# Mutations in an antibody Fv against an antitoxin toxin-binding domain

A binder for this site has to cover hydrophobic side chains while accommodating the acidic and basic groups among them, all on a surface of helices and loops. The target is an antitoxin Xre/MbcA/ParS-like toxin-binding domain-containing protein from Gammaproteobacteria, and the binder is an antibody Fv. Every structure and outcome here comes from computation, and none from measurement.

Target sequence: MPYTVYIKLAEDAGLEQKEPYRFAEVLKAATDLFEGDKARARQWLLNPVRGLGGRRPIEMLATSAGAEAVLNLIGRLEHGVAV

Starting design: VH: EVQLVESGGGLVQPGGSLRLSCAASGFNFSKAYMNWVRQAPGKGLEWVGEIRNKKNGYTTHYAESVKGRFTISRDDSKNSLYLQMNSLKTEDTAVYYCARRYMQSSNGAGGPGGLDPWGQGTTVTVSS VL: DIVMTQTPLSLSVTPGQPASISCKSSQSLLDSYGYTYFNWVLQKPGQSPQRLIYEASNRDSGVPDRFSGSGSGTDFTLKISRVEAEDVGVYYCMQAYSGYTFGQGTKLEIK

Here is the predicted structure of the unmutated complex.
């Protein structure tokens, strides 16, 4: 259940339990980035990421623009800079 | 443990064809981007091409030196990567390695992938 | 294509002495997110290549701490603080910014 997973991550991150933008999509994309390793994906979502200006991906989901930024970064990391 | 094992190398005449295989284990092959890299005798490493995963349409990219002659494919149900080599030339003589694009993570930071691991290689000799 | 130029192409080192290998890329390997698409790869005699350093300065698992990578943008350096016999082989720099391109290789030998 993507929403149940979000609630747990938001609690672990100390975030208010607001409805996130595109969390199911972000969770799947992050999981795919780590070759299906859900534990690595969840750790990535909870920790500061250089490509997001040191912000945590999970906290970026408070806005639509933040969710898009996270998805764009995941795409960059997966594909490289130029294809 | 993550393993890549190439096979199918051999002796072939110029203009001939050969199909290489790479058997993968120990990781989620269906999610990974896979690569072929070759090494001519006494020479350095040369990237041959890359194939993406199903999510990204199995798209392929090739080095200019092999474009139009080589085709990379994969069968996710068999955890296998393939290289079909047509119109072979003597300069295609090399050891051929398969390699996985691997996303590196450190304390959840994640960084750009590189090639890890590499297989043991299979030798292709193109000679009259 | 991004060209990777290594110097030196051959290096003969007395055991216990330091070694340094340089690599220059024809364009910056730093992206707009601050990631550097540069690796070092080692091929020991009779073996397949193995990744040694990722993102310019991070050692892969099992790589001794006598190996260190540095640099950003276009100029990169691999240093071995004290060379050991097991360090012999050919060292390749590699960009992963646009496709993959390798340097010519630096053969490290024990004197």
């Amino acid at each position: 259940m993507p929403y149940t997973v979000y609630i747990k991550l938001a609690e672990d991150a100390g975030l208010e339990q607001k409805e996130p933008y595109r969390f199911a999509e972000v969770l799947k994309a992050a999981t795919d980035l780590f070759e299906g390793d859900k534990a690595r994906a969840r750790q990535w979502l909870l920790n500061p990421v250089r490509g997001l200006g040191g912000r945590r991906p999970i906290e970026m989901l408070a806005t639509s623009a933040g969710a898009e930024a996270v998805l764009n970064l995941i795409g960059r990391l997966e594909h490289g800079v130029a294809v | 443990e993550v393993q890549l094992v190439e096979s199918g190398g051999g002796l072939v005449q110029p203009g001939g064809s050969l199909r290489l295989s790479c058997a993968a284990s120990g990781f989620n092959f269906s999610k990974a981007y896979m690569n072929w890299v070759r090494q001519a005798p006494g020479k350095g490493l040369e990237w041959v091409g890359e194939i993406r995963n199903k999510k990204n349409g199995y798209t392929t990219h090739y080095a200019e030196s092999v474009k139009g002659r080589f085709t990379i494919s994969r069968d996710d149900s068999k955890n296998s990567l393939y290289l079909q080599m047509n119109s072979l030339k003597t300069e295609d003589t090399a050891v051929y390695y398969c390699a996985r694009r691997y996303m590196q993570s450190s304390n959840g930071a994640g960084g750009p992938g590189g090639l890890d691991p590499w297989g043991q290689g299979t030798t292709v000799t193109v000679s009259s | 294509d991004i060209v990777m130029t290594q110097t030196p192409l051959s290096l003969s080192v007395t055991p216990g002495q330091p070694a340094s290998i340089s690599c220059k890329s024809s364009q910056s390997l730093l992206d707009s997110y601050g990631y550097t698409y540069f690796n070092w790869v080692l091929q020991k005699p009779g073996q397949s290549p193995q990744r040694l350093i990722y993102e310019a300065s991070n050692r892969d698992s099992g790589v001794p701490d006598r190996f260190s990578g540095s640099g950003s943008g276009t100029d990169f350096t691999l240093k071995i603080s004290r060379v050991e016999a097991e360090d012999v082989g050919v060292y390749y720099c590699m960009q992963a910014y646009s496709g993959y391109t390798f340097g010519q290789g630096t053969k490290l030998e024990i004197k």

Binder residues carry H: for the heavy chain or L: for the light chain, and target residues have no prefix. Numbering runs sequentially along each chain. Each variant is built on and compared with the template, the best design so far, and its mutations carry forward only if it becomes the new template.

## Asparagine in place of L:Tyr37

The variant with asparagine in place of L:Tyr37 is predicted to lose much of its affinity. In the template, this CDR-L1 tyrosine rests against Val81. The variant has no reliable modelled pose, so its contacts are unknown, but a short, polar amide is probably a poor substitute for a ring against valine.

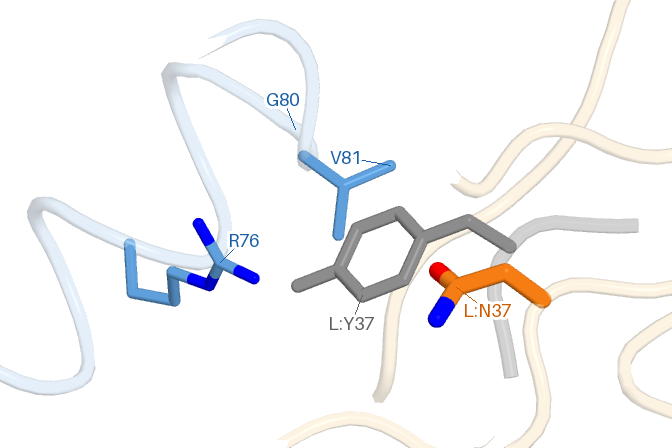
Asparagine (orange) in place of L:Tyr37 (gray), with target residues Arg76, Gly80 and Val81 in blue. In every panel, a dashed line is a polar contact in that particular model; the text counts only contacts that most of the models share.

## Tyrosine, arginine and isoleucine in place of H:Lys31, H:Gly108 and H:Gly110

Putting tyrosine in place of H:Lys31, arginine in place of H:Gly108 and isoleucine in place of H:Gly110 makes predicted binding stronger. This variant becomes the template.

In CDR-H1, the lysine forms a salt bridge with Asp32 and touches Glu35, but sits near the like charge of Lys28. Tyrosine instead lies across Asp32, Glu35 and Gly36. In CDR-H3, where both glycines only graze the target, arginine now meets Gln43 and isoleucine settles against Leu33, Phe34 and Leu77. Nearby packing shifts, and hydrogen bonds from H:Asn56 to His79 and H:Tyr102 to Arg40 disappear. Hydrophobic burial and relief of repulsion may both help, but no single mutation can be credited.

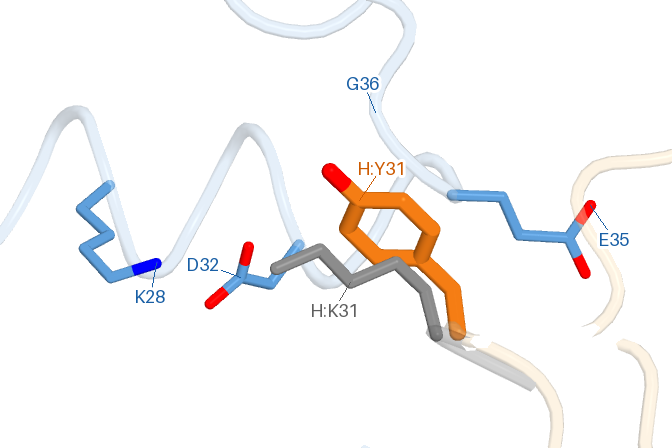
Tyrosine in place of H:Lys31, with Lys28, Asp32, Glu35 and Gly36.

## Asparagine in place of L:Glu55

Assuming the binder acquires asparagine in place of L:Glu55, the complex is expected to be less stable. The CDR-L2 glutamate forms a salt bridge with Arg50, which the shorter, neutral asparagine hardly reaches. L:Tyr35 also loses its packing against Arg50, and L:Asp31 its salt bridge with Arg76. The glutamate may both balance the charge of Arg50 and hold it in position.

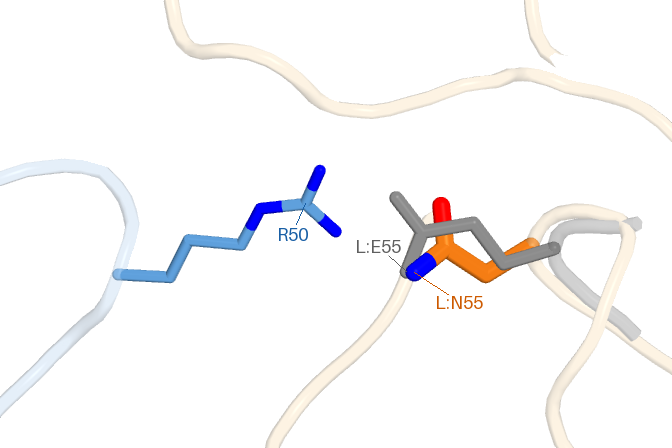
Asparagine in place of L:Glu55, with Arg50.

## Phenylalanine, valine and serine in place of H:Tyr31, H:Tyr33 and H:Arg100

Modelled against the target, the variant with phenylalanine in place of H:Tyr31, valine in place of H:Tyr33 and serine in place of H:Arg100 shows a loss in affinity. Phenylalanine still covers Asp32 and Glu35, though not Gly36. H:Tyr33 packs against Glu78 and His79 and hydrogen-bonds to the latter, whereas valine only brushes Glu78. Serine gives up the arginine's salt bridge with Glu35, and H:Asn28 loses its hydrogen bond to that residue's backbone. Weaker polar pairing is a plausible cause, although the three effects cannot be separated.

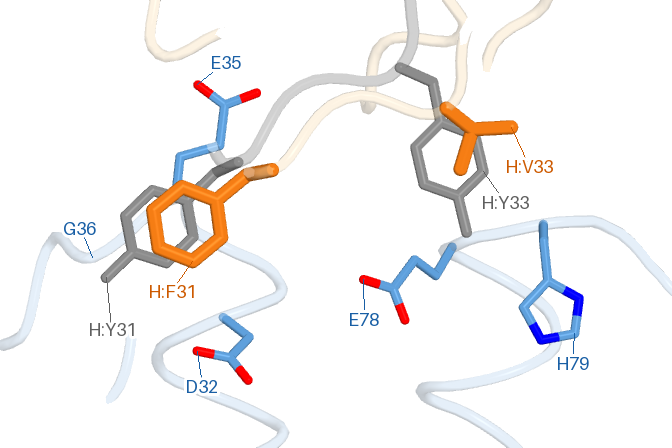
Phenylalanine in place of H:Tyr31 and valine in place of H:Tyr33, with Asp32, Glu35, Glu78 and His79.

## Histidine in place of L:Tyr35

With histidine in place of L:Tyr35, predicted binding falls far short of the template's. This CDR-L1 tyrosine lies against Arg50, Gly51, Leu73 and Leu77 and hydrogen-bonds to the Gly51 backbone. No dependable pose emerges with histidine. Although aromatic, it is smaller and more polar, and probably cannot supply the packing and the hydrogen bond together.

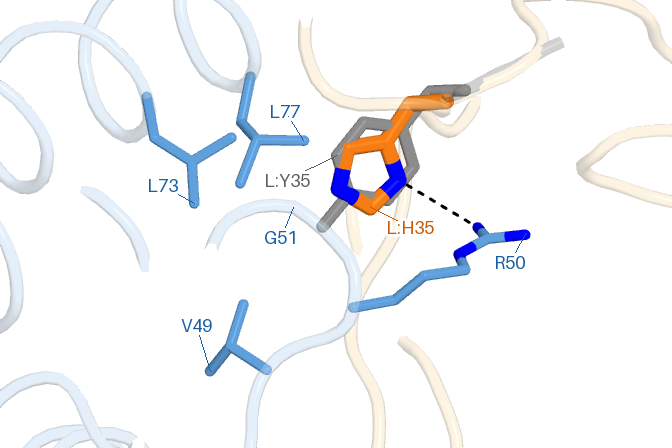
Histidine in place of L:Tyr35, with Arg50, Gly51, Leu73 and Leu77.

## Serine in place of L:Tyr33

The variant with serine in place of L:Tyr33 is predicted to keep about the same affinity, so the template stands. The tyrosine, also in CDR-L1, covers Gly51, Asn72, Leu73 and Arg76. Serine keeps the Gly51 contact and hydrogen-bonds to Arg76. Meanwhile, H:Ile110 reaches Trp44, H:Pro112 reaches Leu77, and L:Tyr37 hydrogen-bonds to the Arg76 backbone. These gains may offset the missing ring.

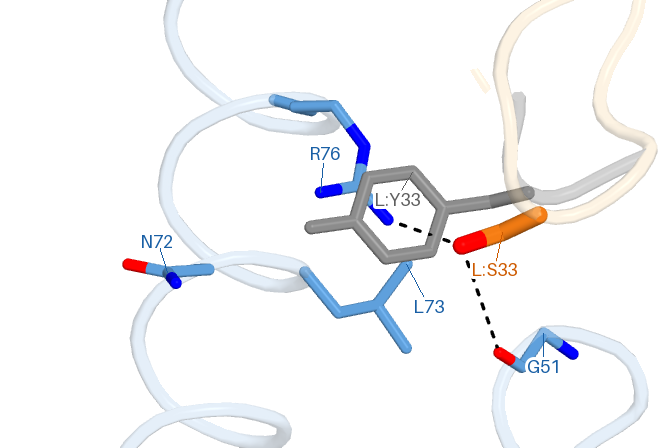
Serine in place of L:Tyr33, with Gly51, Asn72, Leu73 and Arg76.

## Glutamate, aspartate and glycine in place of H:Gln104, H:Asn107 and H:Arg108

Putting glutamate in place of H:Gln104, aspartate in place of H:Asn107 and glycine in place of H:Arg108 makes computed binding weaker. The glutamine packs against Phe34 and hydrogen-bonds to Arg40, and the asparagine lightly touches both. Neither new acid holds a steady contact, despite the positive charge of Arg40, and glycine loses the packing against Gln43. Together, the mutations appear to loosen this stretch of CDR-H3 from the target.

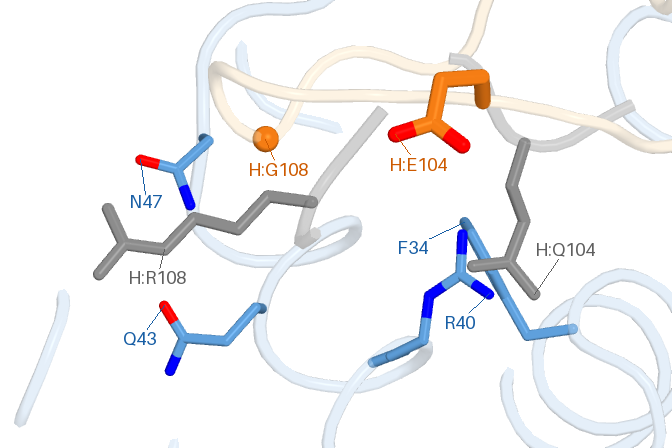
Glycine in place of H:Arg108 and glutamate in place of H:Gln104, with Phe34, Arg40, Gln43 and Asn47.

## Aspartate in place of L:Tyr35

If the binder acquires aspartate in place of L:Tyr35, the complex is expected to be far less stable. The variant cannot be placed on the target with confidence. An acid might seem to suit Arg50, but the tyrosine also covers Leu73 and Leu77 and bonds to the Gly51 backbone. Like histidine, aspartate probably lacks the necessary reach and nonpolar surface.

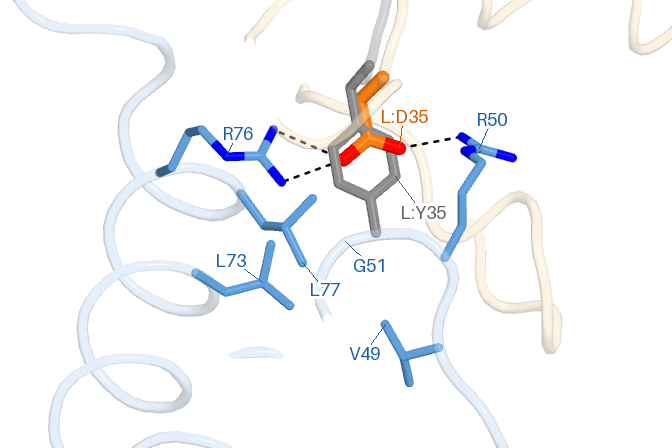
Aspartate in place of L:Tyr35, with Arg50, Gly51, Leu73, Arg76 and Leu77.

## Glutamate, leucine and arginine in place of H:Tyr33, H:Pro112 and L:Tyr35

Modelled against the target, the variant with glutamate in place of H:Tyr33, leucine in place of H:Pro112 and arginine in place of L:Tyr35 shows a large loss in affinity. Its pose is uncertain. It lacks the rings that meet Glu78 and His79 on one side and Gly51 and the leucines on the other, along with a proline that skims Leu77. Losing L:Tyr35 could be enough, though an acid near Glu78 may add repulsion.

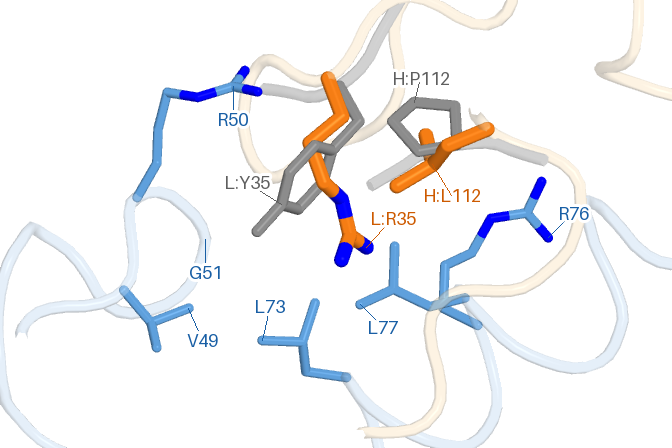
Arginine in place of L:Tyr35 and leucine in place of H:Pro112, laid onto the template's pose, with Arg50, Gly51, Leu73 and Leu77.

## Aspartate in place of H:Ala109

With aspartate in place of H:Ala109, the variant outperforms the template in predicted binding and replaces it. Both side chains at this CDR-H3 position make only glancing contact with Phe34 and Trp44, so direct contacts do not explain the gain. The neighbouring H:Arg108 adds packing and a hydrogen bond to Asn47, which suggests an effect on how the loop sits.

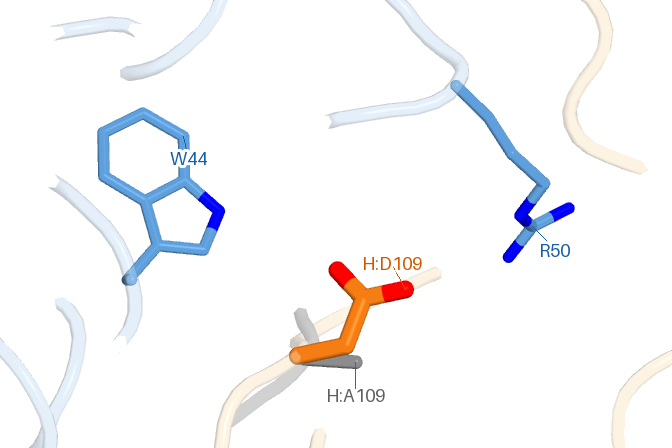
Aspartate in place of H:Ala109, with Trp44 and Arg50.

## Asparagine, tryptophan and glutamine in place of H:Arg101, H:Ser106 and L:Tyr97

The variant with asparagine in place of H:Arg101, tryptophan in place of H:Ser106 and glutamine in place of L:Tyr97 is predicted to lose a great deal of affinity. In the template, the arginine hydrogen-bonds to the backbone of Leu77 and Glu78, the serine grazes Arg40, and the tyrosine rests on Val81. The variant yields no trustworthy pose. Lost backbone bonds, crowding by tryptophan and poorer cover for Val81 are all possible causes.

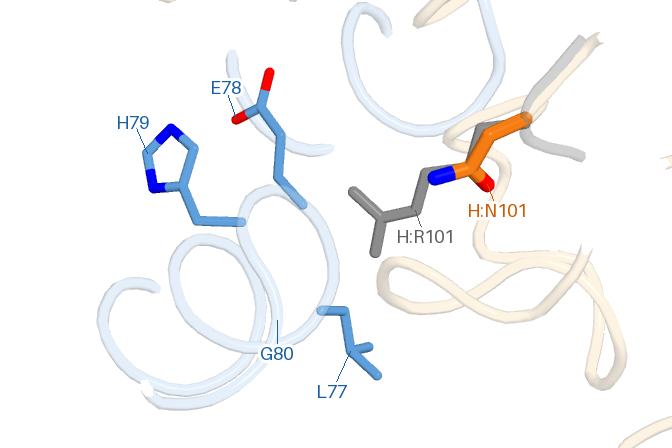
Asparagine in place of H:Arg101, laid onto the template's pose, with Leu77, Glu78, His79 and Gly80.

## Tryptophan in place of L:Ser98

Tryptophan in place of L:Ser98 makes predicted binding weaker. The CDR-L3 serine scarcely meets Ala82, while tryptophan packs against it, so the contacts do not account for the loss. The large ring may be awkward to accommodate beside the end of the target chain.

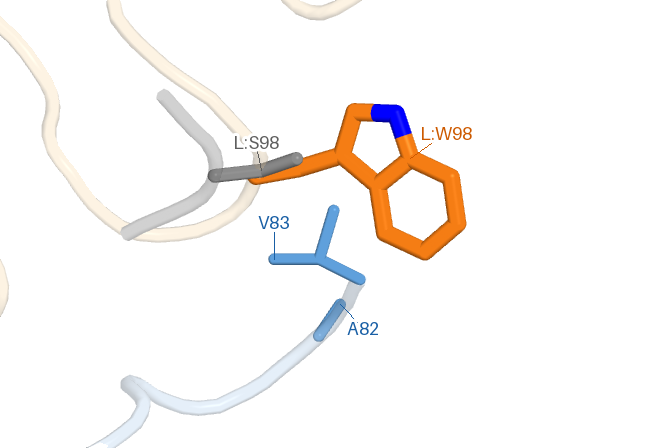
Tryptophan in place of L:Ser98, with Ala82 and Val83.

## Phenylalanine, lysine and arginine in place of H:Arg52, H:Arg101 and L:Tyr35

Assuming the binder acquires phenylalanine in place of H:Arg52, lysine in place of H:Arg101 and arginine in place of L:Tyr35, the complex is expected to be much less stable. H:Arg52, in CDR-H2, lies against His79 and Val83, and H:Arg101 holds the backbone of Leu77 and Glu78. As with every other variant lacking L:Tyr35, no convincing pose results. That makes the missing tyrosine a likely contributor, without clearing the other mutations.

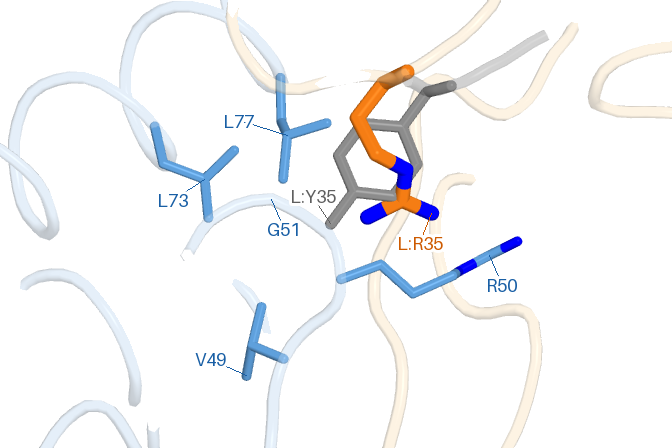
Arginine in place of L:Tyr35, with Arg50, Gly51, Leu73 and Leu77.

## Aspartate, tyrosine and valine in place of H:Ser106, H:Arg108 and H:Ile110

Modelled against the target, the variant with aspartate in place of H:Ser106, tyrosine in place of H:Arg108 and valine in place of H:Ile110 shows a loss in affinity. Aspartate loses the serine's faint contact with Arg40. Tyrosine keeps the packing against Gln43 and Asn47 but drops the hydrogen bond to Asn47. Valine retains Phe34 and gains Trp44, but leaves Leu33 and Leu77. H:Leu-facing contacts shift too, as H:Met103 now meets Leu77, and H:Asp109 forms a salt bridge with Arg50. These additions apparently do not compensate.

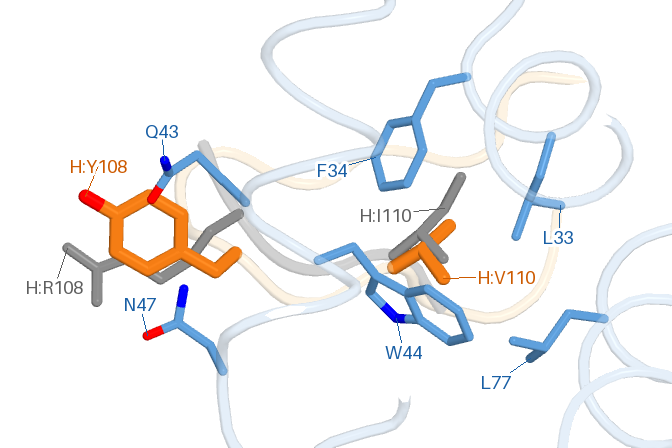
Valine in place of H:Ile110 and tyrosine in place of H:Arg108, with Leu33, Phe34, Gln43, Trp44, Asn47 and Leu77.

## Tyrosine in place of H:Arg108

With tyrosine in place of H:Arg108 alone, predicted binding parallels that of the template, which is retained. Either side chain lies along Gln43 and Asn47, so the arginine's charge and hydrogen bond seem dispensable. The preceding loss therefore probably involves the mutation at H:Ser106, H:Ile110 or both.

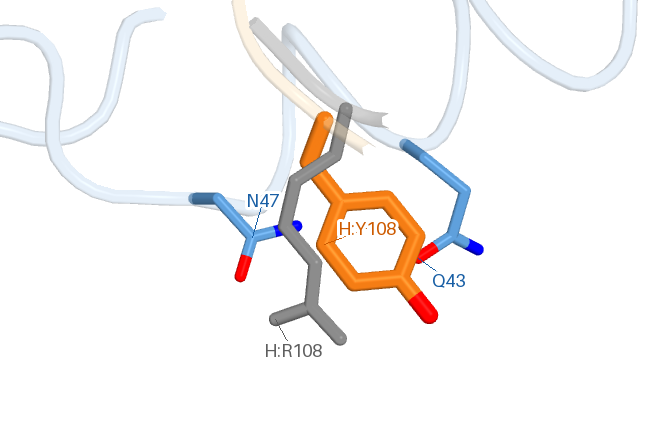
Tyrosine in place of H:Arg108, with Gln43 and Asn47.

## Leucine in place of H:Met103

The variant with leucine in place of H:Met103 is predicted to gain affinity and becomes the template. Both side chains at this CDR-H3 position only brush Leu33, Leu77 and Glu78, leaving the gain unexplained by contacts. Leucine is similarly hydrophobic but less flexible, and may steady the loop.

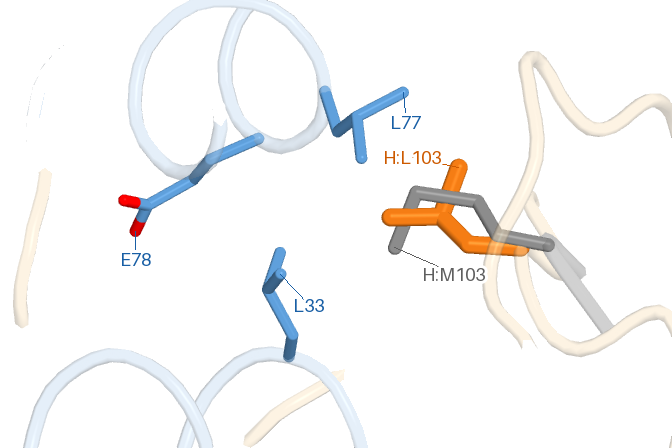
Leucine in place of H:Met103, with Leu33, Leu77 and Glu78.

## Aspartate in place of L:Ser32

Aspartate in place of L:Ser32 makes little difference to predicted binding, and the serine stays. Its hydrogen bond from CDR-L1 to Arg76 becomes a salt bridge in the variant. With L:Asp31 already next door, another acid may add too little to repay the cost of shedding water.

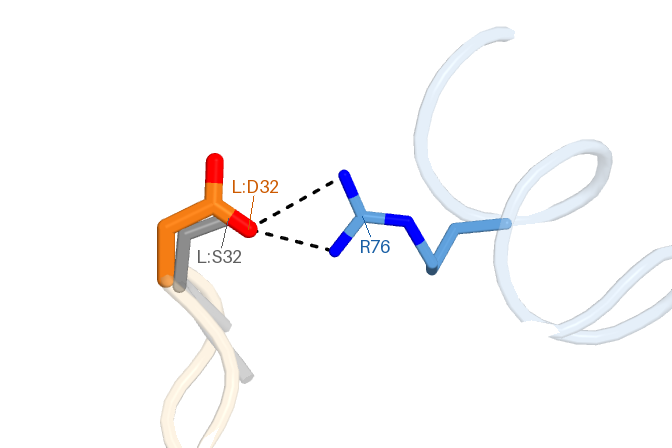
Aspartate in place of L:Ser32, with Arg76.

## The resulting design

The best design overall is the template that carries H:Tyr31, H:Leu103, H:Arg108, H:Asp109 and H:Ile110, with the light chain unchanged. It is predicted to bind far better than the start, and its interface is modelled with confidence.

Final design: VH: EVQLVESGGGLVQPGGSLRLSCAASGFNFSYAYMNWVRQAPGKGLEWVGEIRNKKNGYTTHYAESVKGRFTISRDDSKNSLYLQMNSLKTEDTAVYYCARRYLQSSNRDIGPGGLDPWGQGTTVTVSS VL: DIVMTQTPLSLSVTPGQPASISCKSSQSLLDSYGYTYFNWVLQKPGQSPQRLIYEASNRDSGVPDRFSGSGSGTDFTLKISRVEAEDVGVYYCMQAYSGYTFGQGTKLEIK

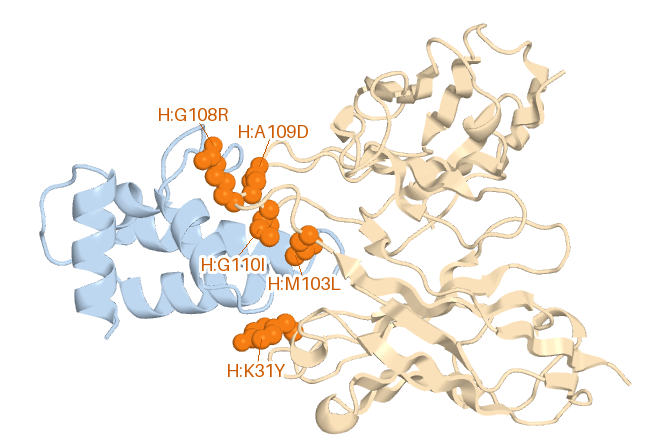
The whole final complex, with the target pale blue, the binder pale orange and the side chains that differ from the start as orange spheres.

## What this target wants from a binder

On the light chain, the predictions most clearly favor two tyrosines: L:Tyr35, which combines packing against Leu73 and Leu77 with a hydrogen bond to the Gly51 backbone, and L:Tyr37, which covers Val81. They also favor an acid, L:Glu55, opposite Arg50. The positions facing Arg76 are more tolerant, accepting serine in place of L:Tyr33 or aspartate in place of L:Ser32.

On the heavy chain, H:Leu103 and H:Asp109 each improve predicted binding despite little direct contact. Support for a ring at H:Tyr31 over Asp32 and Glu35, and for the hydrophobic H:Ile110 against Leu33 and Phe34, comes only from combined mutations. The same holds for the polar contacts of H:Tyr33, H:Arg100, H:Arg101 and H:Gln104. Beside Gln43 and Asn47, tyrosine serves about as well as H:Arg108.

The predictions disfavor replacing L:Tyr35, shrinking L:Tyr37 to a small polar residue, neutralizing L:Glu55 and putting a bulky ring in place of L:Ser98. They favor keeping those aromatic and charged anchors intact while adjusting how CDR-H3 fits the target.